# Tuning a minibinder against an NTF2-related export protein

The target is an NTF2-related export protein from Sarcoptiformes.

Target sequence: MALQSSTLKINHACESGKKFAELFYEQLDKNRHLIGQLYHDTATLIWNGNHIVGKANIVQFYTNLPGIDTNLNGIDSQPVSPIISKDHTSILVTCNGRMAINRRQQHFNESFMLIAENNVWKIVTDTFRNY

Starting binder: DDDDDDALARFLLIQLYLGFPYEPEKALKRFERAVRRNFPGVFRSPAYREVIRELRRLIRDGDDDDDEDELRRLVRRLARAFRER

Co-folded model of the target and the binder:
Amino acid sequence: MALQSSTLKINHACESGKKFAELFYEQLDKNRHLIGQLYHDTATLIWNGNHIVGKANIVQFYTNLPGIDTNLNGIDSQPVSPIISKDHTSILVTCNGRMAINRRQQHFNESFMLIAENNVWKIVTDTFRNY
Amino acid sequence: DDDDDDALARFLLIQLYLGFPYEPEKALKRFERAVRRNFPGVFRSPAYREVIRELRRLIRDGDDDDDEDELRRLVRRLARAFRER
């Protein structure tokens, strides 16, 4: 009934991370005012080296960005080892692609760590860099 | 508007998919409450009810080897029920 094997957990994490990333960028591109529902209250975002702490501040940051149009190239995701995640089930998601901000397109990488809290999966750390 | 509803529906489906293997009863209960509240037409539809019944069967009778593929198929059927609303 619940996941019982490491192979099953890895396959599930891969598919889950992909679905989450696709939702994330669709919301960021089209429904930015809803982006906060994907973040934990205490989440941190590092955007090109700039630290933004807390869900409210992250939402405000995105609200102030120009329009975004994202083309994903790759999404990789895996469960975080219990040695590291200890008391939580965690998934690491790594994304790359091209993102146009105010119609200026650049390549980007983004990674986020997901945890489950009360059976709701949310981002706790998010690191973005474009180039 | 319709874009907000589509985003919420996808959020709910993803949360169900992520949570079901870990705590299936809680994940399903949370999902159904949200669907009843935000998508009452879908909640009452035969397509939705059929899939929920199969998810409950999966909780009772599931086999680890087949459960992931079956869950994925059932979530896809839920997604279709939302699209056809």

Every structure and binding outcome here is computed, not measured.

## 1. A7T, R10K and G19M

In the binder's first helix, Arg10 lies against target Leu23 and forms a salt bridge with Glu26, while Ala7 and Gly19 only graze the target. Would the binder bind better or worse after A7T, R10K and G19M?

Worse, according to the prediction. No reliable bound arrangement emerges, so the contacts cannot tell us which mutation is responsible.

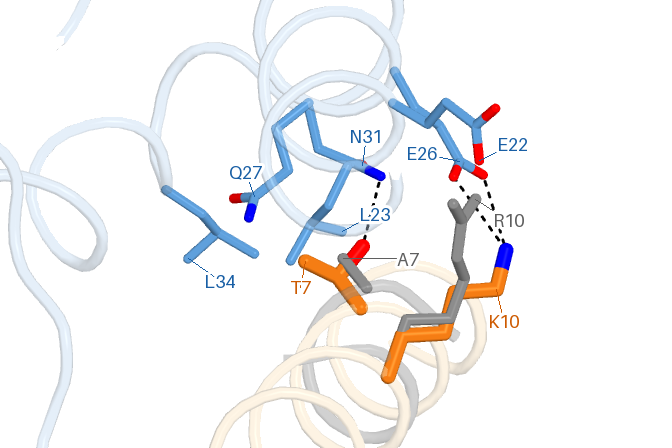
A7T and R10K, with old side chains gray, new ones orange, and target residues including Leu23, Glu26 and Leu34 blue. These views use one predicted model apiece and draw its polar contacts as dashes; the discussion ignores those that don't recur across predictions.

## 2. A7G

Binder Ala7 brushes target Gln27 and Leu34. Would the A7G mutant outcompete the running best?

Plausibly not; they look evenly matched in the models, so the starting design stays. Glycine keeps the same faint contacts, suggesting that the alanine methyl contributes little.

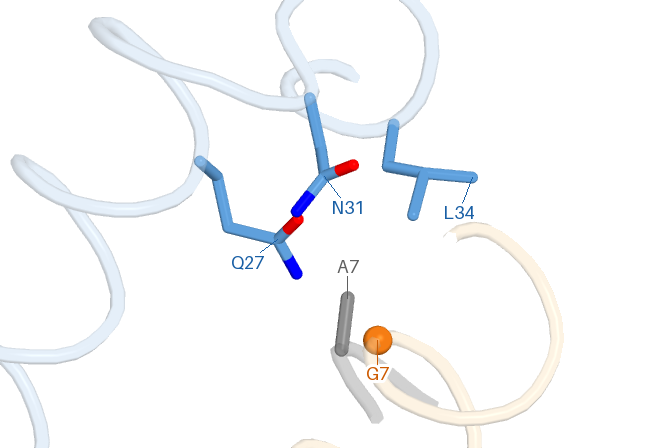
A7G beside target Gln27, Asn31 and Leu34.

## 3. F11Y

Phe11, in the binder's first helix, rests against target Leu23, Gln37 and Leu38. What should F11Y do to target engagement?

Much stronger engagement is predicted, making this the running best. Tyrosine touches the same residues, so the contacts do not explain the gain. Its hydroxyl may suit the partly polar surroundings while its ring still covers the leucines.

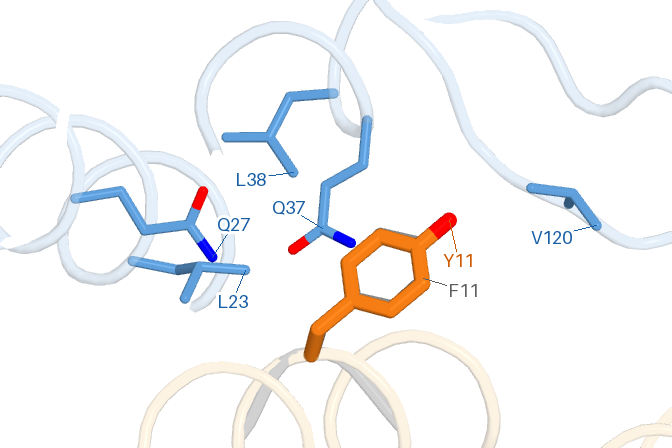
F11Y among target Leu23, Gln37 and Leu38.

## 4. R30H

From the binder's second helix, Arg30 hydrogen-bonds to the backbone of target Asn118 and leans on Val120. How would R30H change engagement?

It greatly weakens modelled engagement. Histidine loses the hydrogen bond and scarcely reaches Val120, probably because it is too short to span the gap.

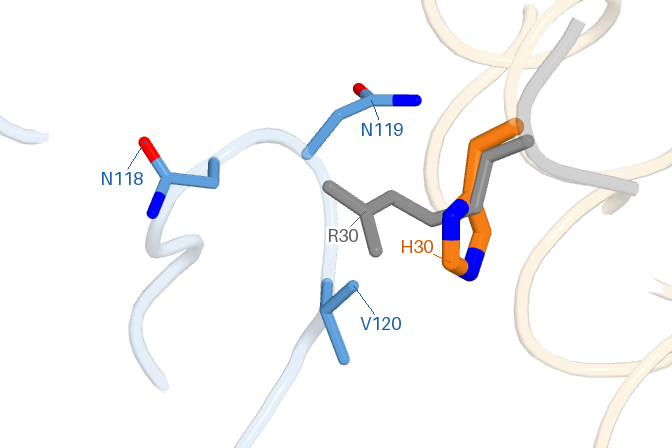
R30H near target Asn118, Asn119 and Val120.

## 5. Q15I

Binder Gln15 sits against target Val120 and Trp121, hydrogen-bonding to the latter's backbone. Is binding preserved in the Q15I mutant?

No, predicted binding drops sharply, and the binder cannot be placed with confidence. Isoleucine's branched hydrocarbon cannot make that hydrogen bond, which may be an important anchor.

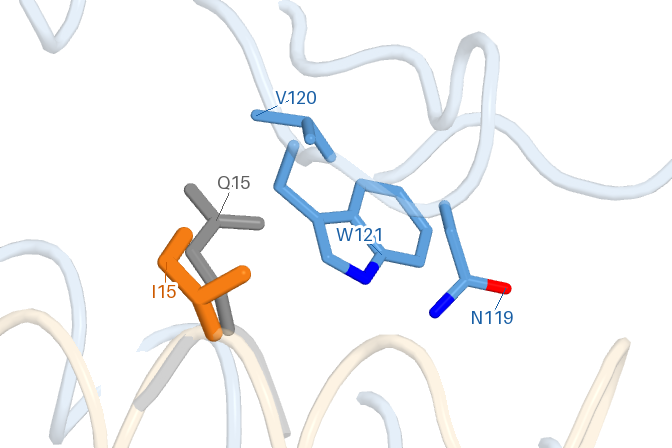
Q15I beside target Asn119, Val120 and Trp121.

## 6. A7F, L8P and D67E

In the running best, Ala7 contacts target Asn31, Leu8 skims target Gln37, and Asp67, in the fifth helix, meets target Met1. Would binding be better or worse after A7F, L8P and D67E?

Far worse, the prediction says. Phe7 reaches target Leu23, Gln27, Leu34 and Gln37, but the other new residues make no lasting contact. The binder shifts, losing hydrogen bonds to target His33 and His12. Proline may distort the first helix, though its effect is not isolated.

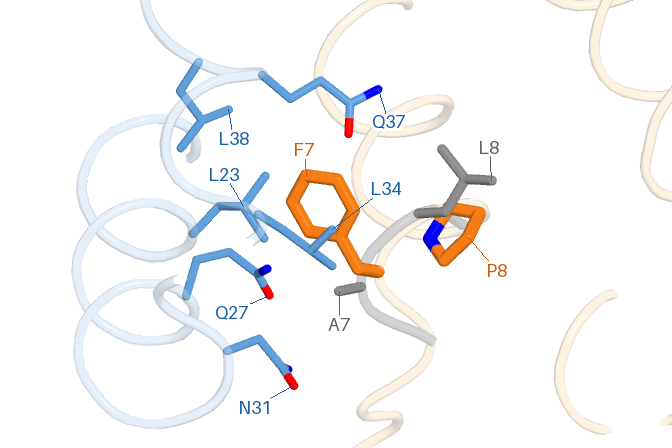
A7F and L8P near target Leu23, Gln27, Leu34 and Gln37.

## 7. A7L, Q15K and E68T

Binder Ala7 touches target Asn31, while binder Gln15 and Glu68 hydrogen-bond to target Trp121 and His12, respectively. Would a mutant with A7L, Q15K and E68T outcompete the running best?

No, it is expected to lose badly, with no convincing docked structure. Losing Gln15 is a reasonable suspect given Q15I, but the other mutations may contribute.

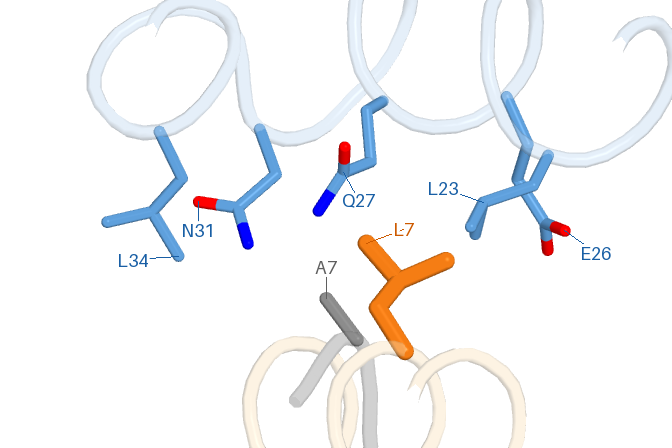
A7L near target Gln27, Asn31 and Leu34.

## 8. L18Y

Leu18, in the binder's first helix, nestles against target Ser16 and Trp121, and its backbone hydrogen-bonds to His12. What is the predicted consequence of L18Y?

Probably much weaker engagement. The model finds no dependable placement, perhaps because a large, rigid ring does not fit this space.

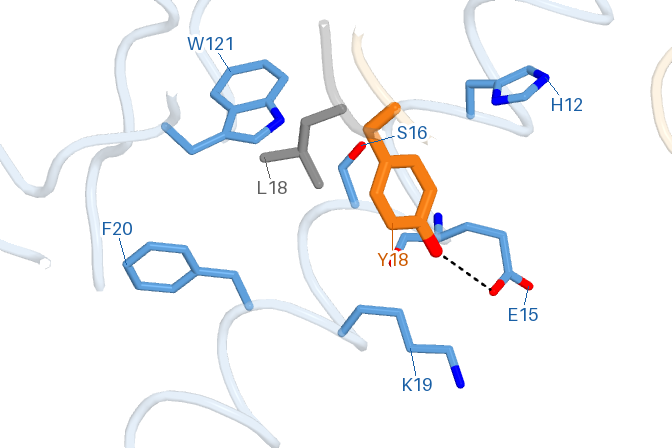
L18Y among target His12, Ser16, Phe20 and Trp121.

## 9. Y11L

Binder Tyr11 covers target Leu23, Gln37 and Leu38. How would Y11L change engagement?

It weakens predicted engagement considerably. Leucine keeps Leu23 and Gln37 but loses Leu38. Hydrophobicity alone seems insufficient without the ring's reach.

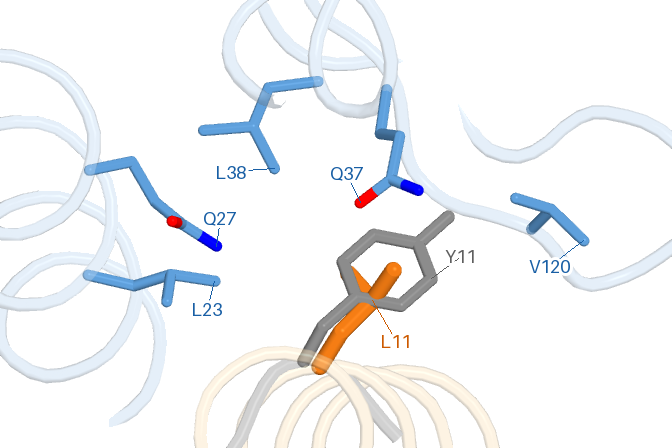
Y11L facing target Leu23, Gln37 and Leu38.

## 10. L18M

The side chain of binder Leu18 contacts target Ser16 and Trp121. Is binding preserved with L18M?

Preserved and greatly improved in the prediction, so L18M joins F11Y in the running best. Methionine retains those contacts and adds target Phe20. Its slender, flexible chain probably reaches where branched leucine and bulky tyrosine cannot.

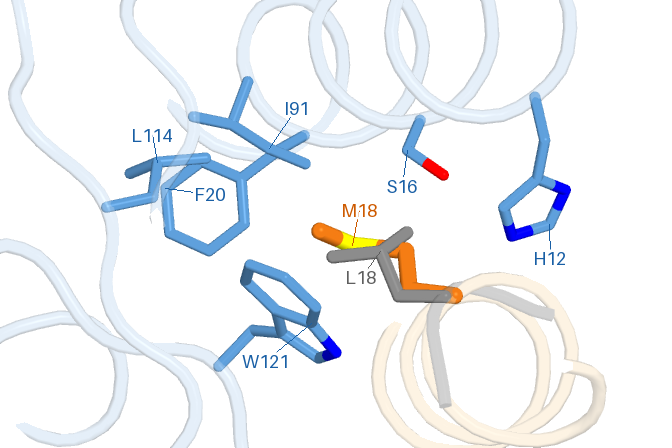
L18M among target Ser16, Phe20 and Trp121.

## 11. Y17F

Binder Tyr17 spreads across target His12, Glu15, Ser16 and Lys19, with both backbone and side chain hydrogen-bonded to His12. Would binding be better or worse after Y17F?

Neither; it is predicted to be similar, and tyrosine stays. Phenylalanine gives up the side-chain bond and Ser16, while binder Arg72 gains a salt bridge to target Glu15. The hydroxyl appears dispensable here.

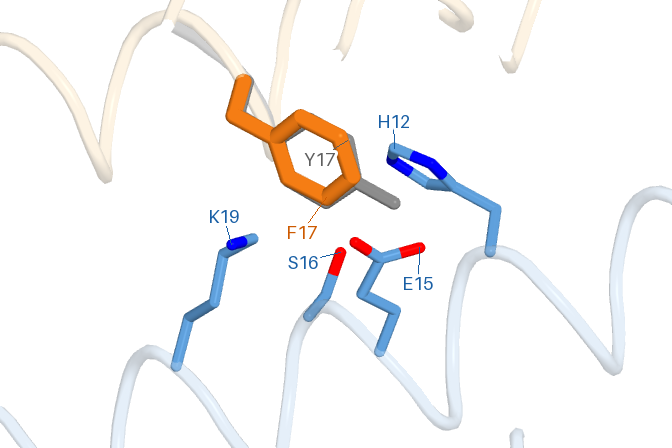
Y17F against target His12, Glu15, Ser16 and Lys19.

## 12. Y17Q

The ring of binder Tyr17 lies along the target helix from His12 to Lys19. Would the Y17Q mutant outcompete the running best?

No, it is predicted to lose. Glutamine makes only glancing contact with His12 and Lys19. Alongside Y17F, this suggests that the ring's broad surface is what matters.

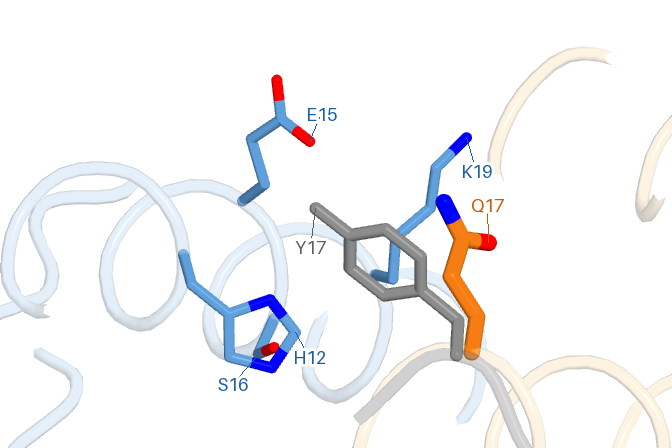
Y17Q beside target His12, Glu15, Ser16 and Lys19.

## 13. P21I, R30H and D66G

Binder Pro21 rests on target His12, and binder Arg30 holds target Asn118 and Val120; the binder's Asp66 has no regular partner. What should P21I, R30H and D66G do to engagement?

Weaker engagement is expected. Ile21 adds contact with target Leu8, and Gly66 stays uninvolved. His30 again loses the Asn118 hydrogen bond, a likely cause since R30H also fares poorly alone.

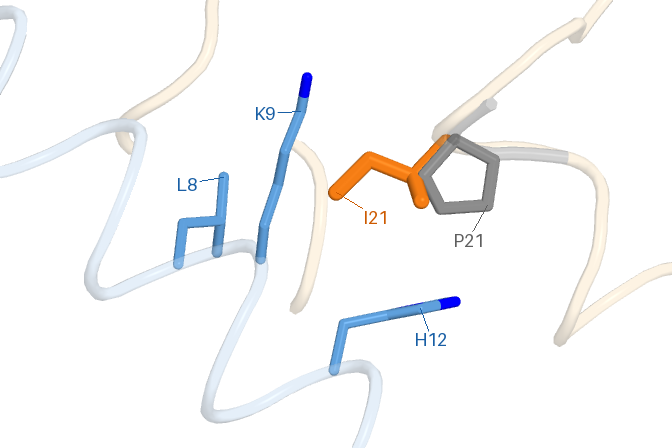
P21I near target Leu8, Lys9 and His12.

## 14. D3E, D4G and Y11K

Binder Asp3 grazes target Asn31, Asp4 hydrogen-bonds to target His33, and Tyr11 occupies the target's leucine patch. How would D3E, D4G and Y11K change engagement?

They weaken it in the model. Glu3 remains peripheral and Gly4 loses the bond. Lys11 touches both leucines and hydrogen-bonds to target Gln37, but may be a poor substitute for a ring on hydrophobic surface. These effects cannot be separated.

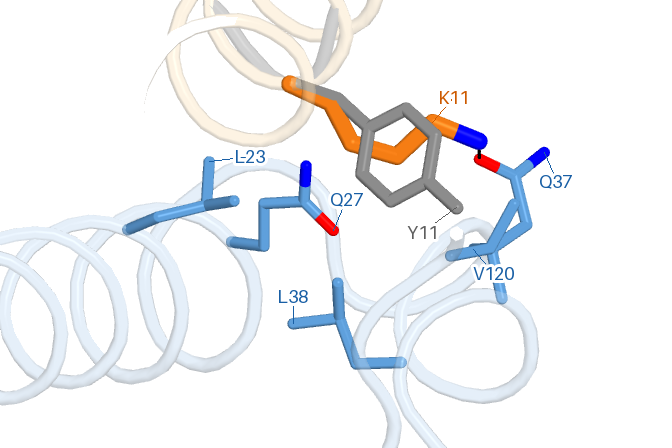
Y11K facing target Leu23, Gln37 and Leu38.

## 15. I14V, Y17D and G19A

Binder Ile14 contacts target Lys19 and Leu23, Tyr17 lies along the same target helix, and Gly19's backbone hydrogen-bonds to target Asn119. Is binding preserved with I14V, Y17D and G19A?

No, computed binding is greatly reduced. Val14 keeps only Leu23, and Ala19 touches Asn119 without the bond. Asp17 forms a salt bridge with target Lys19 but surrenders most of the ring's packing, plausibly contributing to the loss, as with Y17Q.

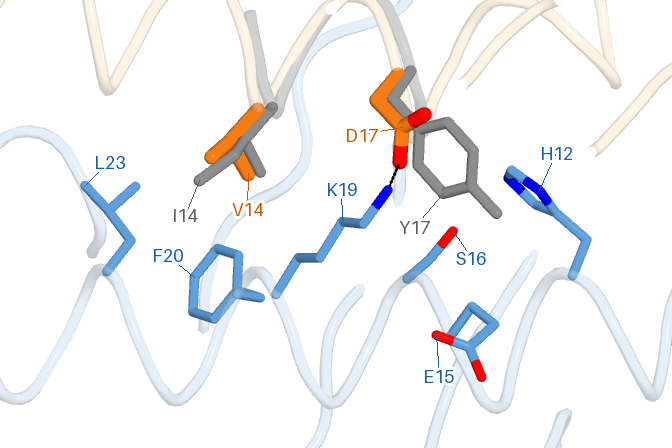
Y17D and I14V near target His12, Glu15, Lys19 and Leu23.

## 16. R10H, Y11I and E23Y

Binder Arg10 meets target Leu23 and Glu26, Tyr11 covers the leucine patch, and binder loop residue Glu23 skims target Asn119. Would binding be better or worse after R10H, Y11I and E23Y?

Worse, by prediction. His10 hydrogen-bonds to Glu26 and Tyr23 settles against Asn119, but Ile11 misses target Leu38. That echoes Y11L and may explain part of the decline.

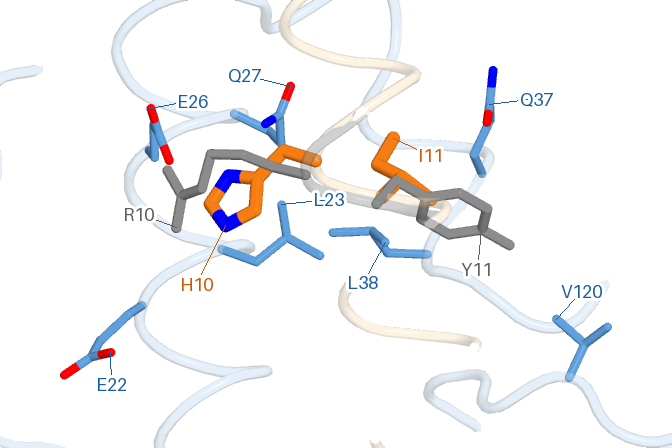
Y11I and R10H beside target Leu23, Glu26, Gln37 and Leu38.

## 17. R10K, I14V and E68L

Binder Arg10 touches target Leu23 and Glu26, Ile14 touches target Lys19 and Leu23, and Glu68 hydrogen-bonds to target His12. Would a mutant with R10K, I14V and E68L outcompete the running best?

Yes, the prediction suggests it would, and all three mutations carry forward. Lys10 forms a salt bridge with Glu26, Val14 keeps both neighbours, and Leu68 rests on His12. Target Glu15 gains a hydrogen bond from binder Tyr17 and a salt bridge with binder Arg72, although His12 loses hydrogen bonds. Removing a negative charge near Glu15 may help, but no single mutation can be credited.

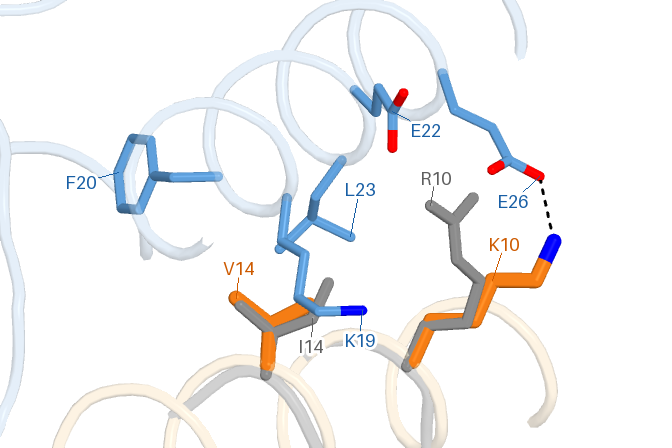
I14V and R10K beside target Lys19, Leu23 and Glu26.

## 18. Y11F, M18L and L68R

Binder Tyr11 covers the leucine patch, Met18 reaches target Ser16, Phe20 and Trp121, and Leu68 contacts target His12. What is the expected consequence of Y11F, M18L and L68R?

Probably much weaker engagement. Phe11 keeps its neighbours, but Leu18 loses Phe20. Arg68 forms a salt bridge with target Glu15, apparently too little to offset undoing two favorable mutations.

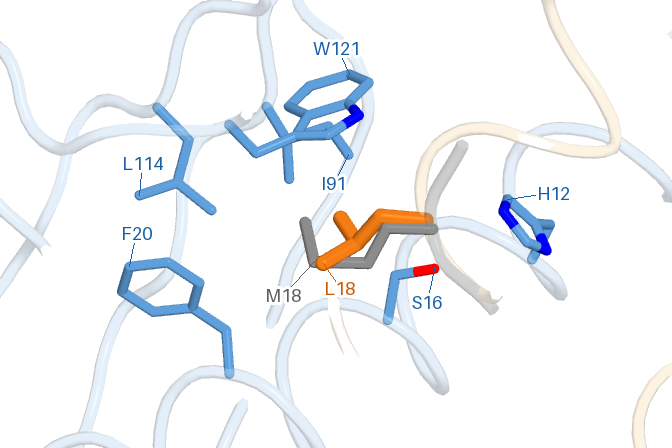
M18L among target Ser16, Phe20 and Trp121.

## What this target wants

The best design is mutant 17, carrying R10K, F11Y, I14V, L18M and E68L. It has a confidently modelled interface and is predicted to bind far better than the start.

Final sequence: DDDDDDALAKYLLVQLYMGFPYEPEKALKRFERAVRRNFPGVFRSPAYREVIRELRRLIRDGDDDDDLDELRRLVRRLARAFRER

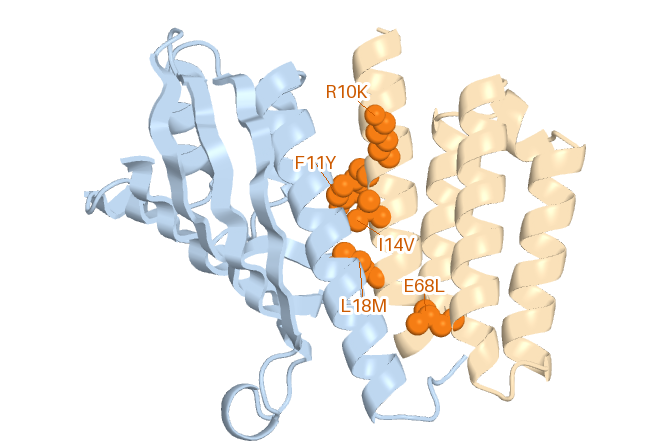
The final complex, with the target pale blue, the binder pale orange and the mutated side chains as orange spheres.

The predictions favor an interface carried by the binder's first helix. Its clearest preferences are tyrosine at 11, over target Leu23, Gln37 and Leu38, and flexible methionine at 18, reaching target Phe20. Position 17 suits an aromatic ring, with or without a hydroxyl. Binder Gln15 and the second helix's Arg30 appear to be polar anchors, bonding to the target backbone at Trp121 and Asn118. Lysine at 10, valine at 14 and leucine at 68 are favored as a set.

The predictions argue against nonaromatic residues at 11 or 17, tyrosine at 18, and replacements that break either anchor. Proline near the start of the first helix also looks risky, though that evidence comes only from a combined mutant.